# Shaping a minibinder against a GspE N-terminal domain-containing protein

The target is a type II secretion system protein GspE N-terminal domain-containing protein from a Candidatus Lokiarchaeota archaeon.

Target sequence, possibly a single domain: MRARACIRCKEYMIIHANNPLNQNKIENFERKHHLHTLITVNLEEIKDQYQIIKNNGSKDSSNDNNNS

Starting minibinder, 77 residues: SGISADDRKIFLEHVKNNKDDIKKALIKPSLRKGFRDFFLDKMPKASLDERVDLMRDVAKEVGLPGLDAKAFLLSPS

Here is the predicted structure of the unmutated complex.
Amino acid sequence: MRARACIRCKEYMIIHANNPLNQNKIENFERKHHLHTLITVNLEEIKDQYQIIKNNGSKDSSNDNNNS
Amino acid sequence: SGISADDRKIFLEHVKNNKDDIKKALIKPSLRKGFRDFFLDKMPKASLDERVDLMRDVAKEVGLPGLDAKAFLLSPS
Repeated sequence: MRARACIRCKEYMIIHANNPLNQNKIENFERKHHLHTLITVNLEEIKDQYQIIKNNGSKDSSNDNNNS
Repeated sequence: SGISADDRKIFLEHVKNNKDDIKKALIKPSLRKGFRDFFLDKMPKASLDERVDLMRDVAKEVGLPGLDAKAFLLSPS
């Protein structure tokens, strides 16, 4: 399982390759961290040291306002 | 050319602003491949020589002037 992670903020989101909503969330995550360094790593390498973002963090791009 | 002068300058400014993070990623085995892929994604059309030259500047900027840039970029995944 792979994650998109910000080295500066030590936070990540999970990558779901077959999910278009996940791609939109990845774009929002990359926009949030555009001045930082973003990497793609196996989740096992960082999960103990990094924090997962909240699932509804993509509120400005949600199809239905994520649990609104 | 595979890297414009402007893109090279923008990338090195990013490195300057993220020195500590990038240095840690280069020395930590669990993050090193992730940084290599980050680096390669910024210059998808660059030649090996262009990539090595820029990576040497990156290493110098973050305080690792002894990093073997060519060996780093050619490392197995």

The site comprises target strand residues L38 to V41, loop residues I7, R8, L35 to T37 and Y50, and helical residues E45, I46 and Q49. The binder's first helix brings H14, N17, N18 and D21 to the loops. Its second helix sets F35 and F38 against target T37 and S30 against target E45, while K28, between the helices, reaches target Q49.

All structures and binding outcomes here are computational estimates, and none has been measured. Each design makes replacements in the template, meaning the best binder so far.

## 1. D21W+G34Q+F38S

D21W+G34Q+F38S is far inferior to the starting template by the score. In the template, binder D21 forms a salt bridge with target R8, G34 grazes the target strand, and F38 rests on target T37. The variant cannot be placed reliably, and the effects of its replacements cannot be separated.

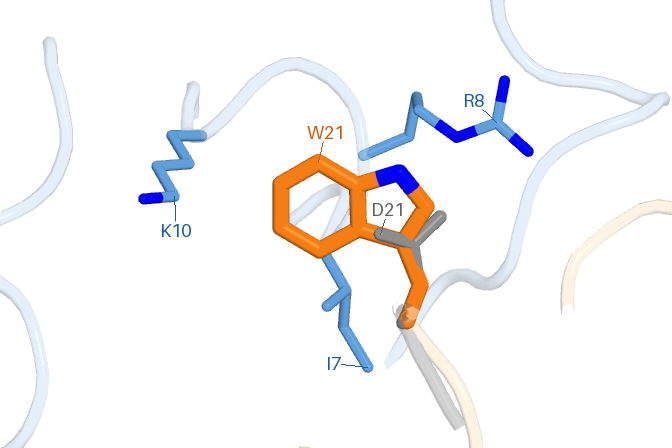
D21W laid onto the template's pose, with the old side chain gray, the new one orange and target I7, R8 and K10 blue. Only one of the repeated predictions is pictured each time, with dashes for its possible hydrogen bonds; some don't hold up in repeat predictions, and the text doesn't count them.

## 2. N18L+L31F

N18L+L31F is predicted to be severely damaging. Binder N18 hydrogen-bonds to target R8 and the target L35 backbone, which a leucine side chain cannot do. Binder L31, lightly touching target I39, I46 and Y50, gives way to a larger ring. Either change could explain why no dependable complex emerges.

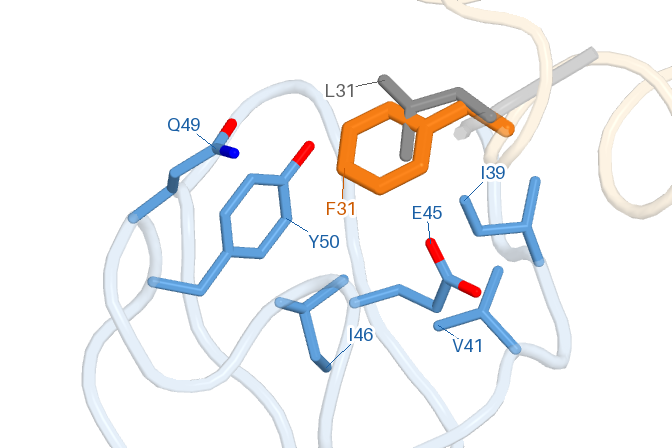
L31F beside target I39, I46 and Y50.

## 3. G34W

With G34W alone, predicted affinity decreases sharply. This glycine in the binder's second helix skims target I39, T40 and V41, and with tryptophan the docking becomes uncertain. The helix probably runs too close to the strand to admit an indole.

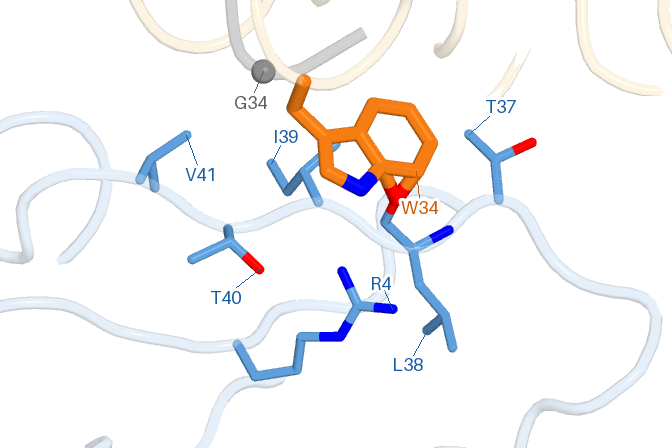
G34W facing target I39, T40 and V41.

## 4. K28S

K28S outperforms the template in silico and is carried forward. The binder's loop lysine hydrogen-bonds to target Q49, whereas serine makes no lasting contact. That bond appears dispensable, although the contacts do not explain the gain.

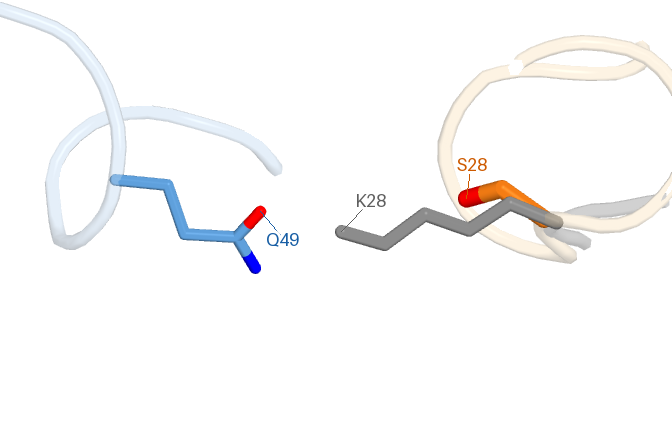
K28S near target Q49.

## 5. H14W+D21W+K24D

H14W+D21W+K24D underperforms badly in silico. Binder H14 loses the imidazole that lies against target H36 and bonds to target T37, and D21 loses the charge paired with target R8. K24D could in principle relieve repulsion from target K10, but the model offers no trustworthy arrangement in which to check this.

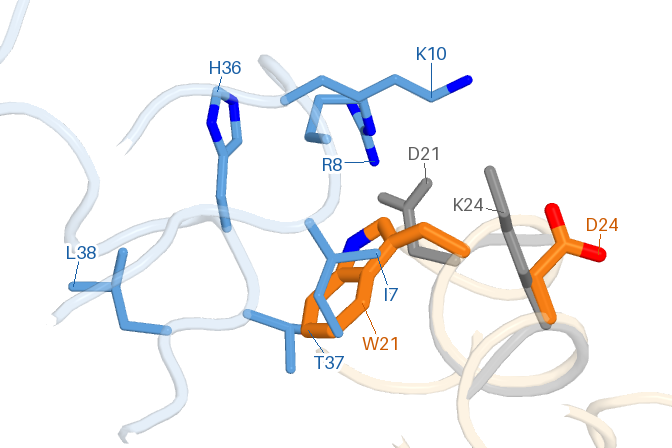
D21W and K24D laid onto the template's pose, with target I7, R8 and K10.

## 6. F35M+R51Q

F35M+R51Q is predicted to be advantageous, and both replacements enter the template. Binder position 35 trades ring packing on target T37 for light methionine contacts with target I7, T37 and I39. Position 51, in the binder's third helix, has no persistent target contact either way. Binder K24 also no longer sits close to the like-charged target K10. Flexible packing or reduced repulsion may help, but neither replacement is isolated.

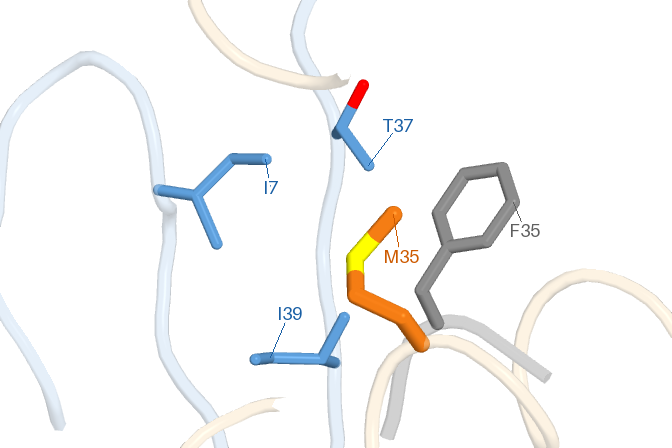
F35M among target I7, T37 and I39.

## 7. D21L

D21L makes predicted affinity decrease steeply. Leucine still touches target R8 but cannot form the salt bridge. Binder N17 and N18 also lose their hydrogen bonds to that arginine, and N18 its bond to the target L35 backbone, although binder M35 gains packing on target T37. The carboxylate seems to hold a whole polar network in place.

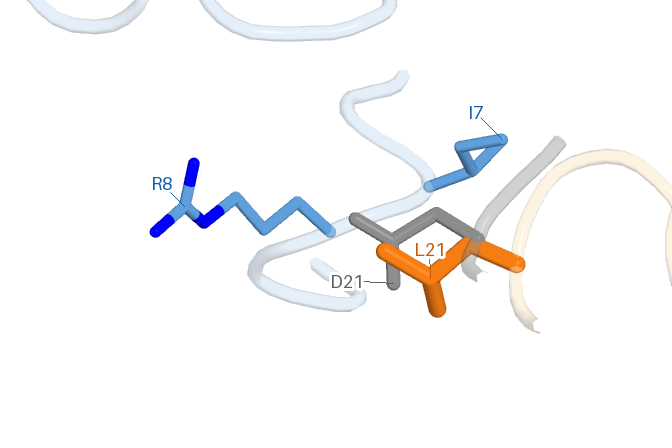
D21L beside target I7 and R8.

## 8. H14L+G34W+M35I

By the score, H14L+G34W+M35I is greatly inferior. No convincing binding mode remains. Leucine cannot reproduce the hydrogen bond from binder H14 to target T37, and isoleucine adds branching near the helix backbone, but G34W, already damaging alone, may be explanation enough.

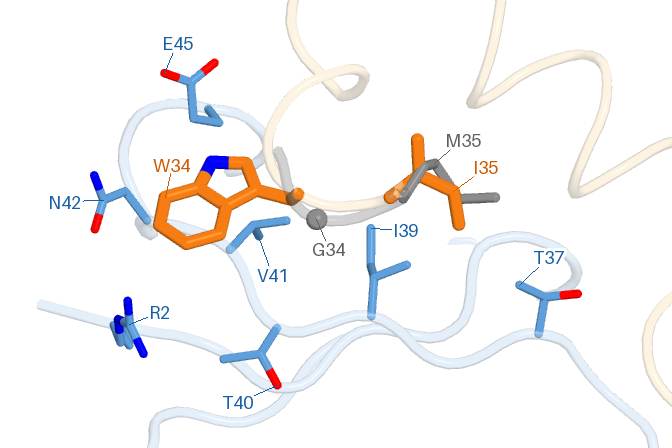
G34W and M35I opposite target T37, I39, T40 and V41.

## 9. D21E+S28N+P44K

With D21E+S28N+P44K, predicted affinity increases, and this design becomes the template. Binder E21 keeps the packing on target I7 and R8 and the salt bridge. N28 restores a hydrogen bond to target Q49, while binder loop position 44 stays without a regular partner. The new bond is a plausible contributor, though the gain belongs to the set.

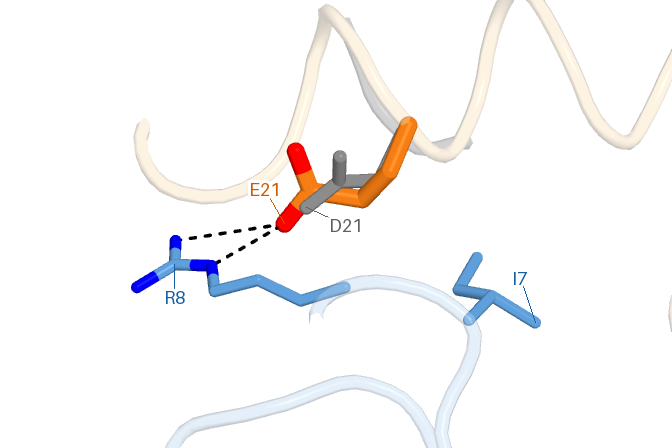
D21E next to target I7 and R8.

## 10. N18Y+E21D+A25Q

N18Y+E21D+A25Q is predicted to be highly damaging. In the template, binder N18 bonds to target R8 and L35 and lies against target H36, while A25 brushes target I7. Larger side chains may crowd these loops, whereas aspartate at 21 has paired with target R8 before. The variant's placement is too uncertain to confirm this.

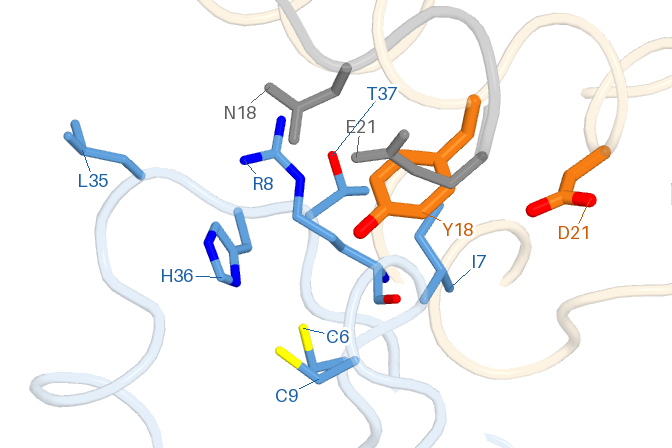
N18Y and E21D laid onto the template's pose, with target I7, R8, L35 and H36.

## 11. H14Y

H14Y strongly underperforms the template in silico. Yet tyrosine keeps a hydrogen bond to target T37 and adds one to its backbone, and binder M35 gains packing on the same threonine. These contacts do not account for the loss; extra hydrogen bonds need not mean a better design.

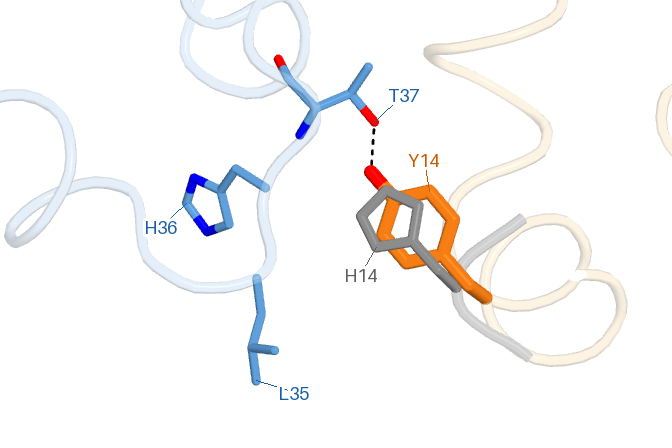
H14Y beside target L35, H36 and T37.

## 12. H14Y+E21D

H14Y+E21D is far inferior by the score. Binder Y14 bonds to the backbone of target H36 and T37 and also engages the threonine through packing and further hydrogen bonding, while D21 retains the salt bridge to target R8. Given design 11, tyrosine is the likely cause.

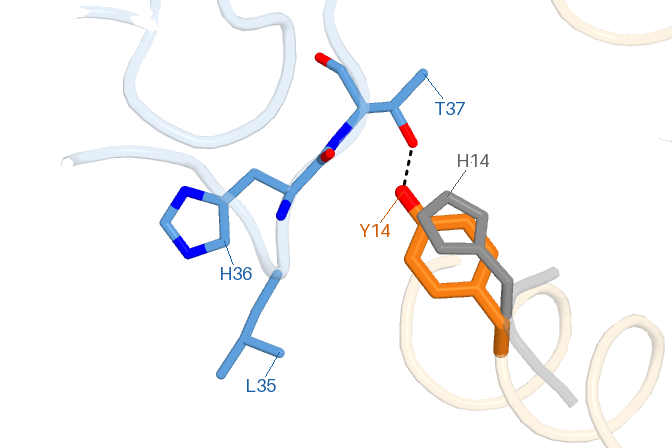
H14Y with target L35, H36 and T37.

## 13. S30N+F38K

For S30N+F38K, predicted affinity decreases greatly. Binder S30 sits against target E45 and bonds to target Q49, and F38 covers target T37. Asparagine may fit poorly, or lysine may be a poor substitute for aromatic packing; without a credible model of the complex, both remain possible.

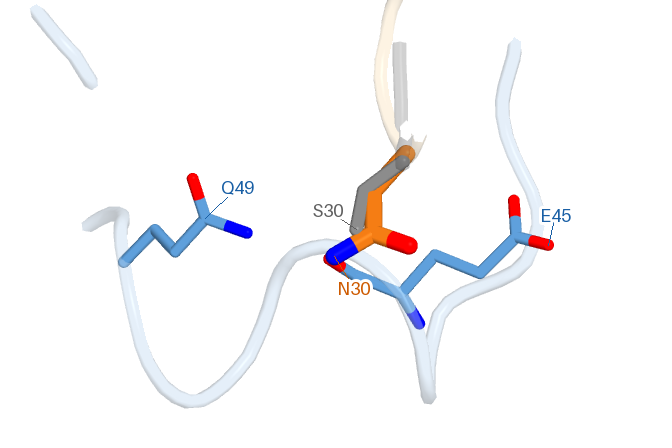
S30N laid onto the template's pose, with target E45 and Q49.

## 14. E21D

E21D is predicted to be tolerated, with essentially no change, so the template keeps E21. Both acids contact target I7 and form the salt bridge with target R8. Charge seems to matter more than length, which suggests that design 9 owes its gain to S28N, P44K or both.

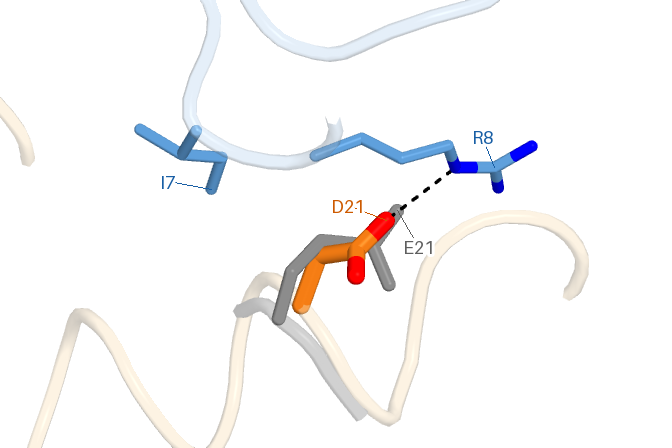
E21D against target I7 and R8.

## 15. K19R+N28Q+M35F

K19R+N28Q+M35F underperforms in silico. Binder Q28 only grazes target Q49, losing the hydrogen bond, and F35 packs against target T37 where methionine meets target I7. Binder K24 again approaches target K10, while position 19 has no stable contact before or after. This fits a preference for N28 and M35 without isolating either.

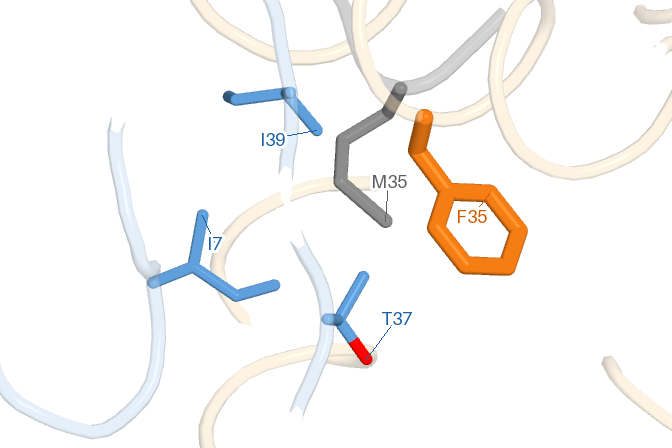
M35F among target I7, T37 and I39.

## 16. H14N+N18Q+I22R

H14N+N18Q+I22R is predicted to be very damaging. Binder positions 14 and 18 stay polar, but their altered reach may spoil the bonds to target T37, R8 and L35. Arginine adds bulk and charge where binder I22 lightly touches target I7 and T37. The variant has no well-defined position on the target, leaving the cause open.

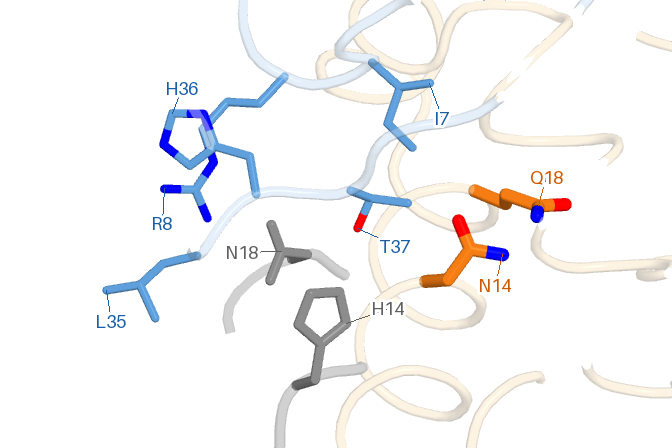
N18Q and H14N laid onto the template's pose, with target R8, L35, H36 and T37.

## The resulting binder and the target's preferences

Design 9 is the best overall and far superior to the start by the score, with a confidently predicted interface. It carries D21E+K28N+F35M+P44K+R51Q.

Final sequence: SGISADDRKIFLEHVKNNKDEIKKALINPSLRKGMRDFFLDKMKKASLDEQVDLMRDVAKEVGLPGLDAKAFLLSPS

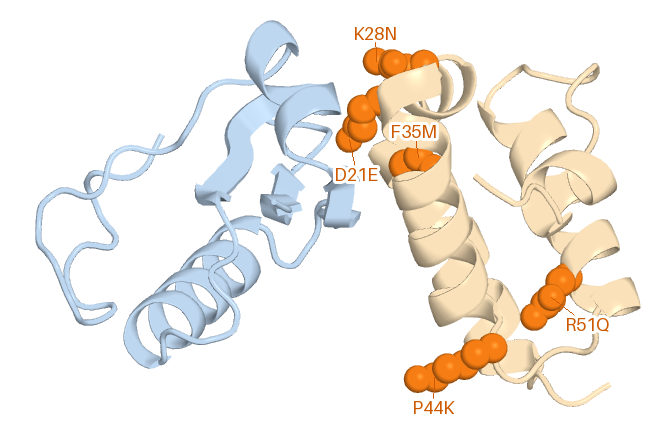
The final complex, with the target pale blue, the binder pale orange and side chains that differ from the start as orange spheres.

The predictions favor a polar face on the binder's first helix: either acid at 21 for target R8, supported by the N17 backbone and by N18, which also bonds to target L35. Histidine is preferred at 14, beside target T37. On the second helix they favor keeping glycine at 34, with hydrophobic L31, M35 and F38 on target I39, I7 and T37, respectively. Small polar side chains at binder positions 28 and 30 suit target Q49.

The clearest things to avoid, each predicted from a single replacement, are leucine in place of the acid at 21, tryptophan at 34 and tyrosine at 14; lysine at 28 is also inferior to serine. Preferences at binder positions 18, 30, 31, 35 and 38 rest on combined replacements and are less certain.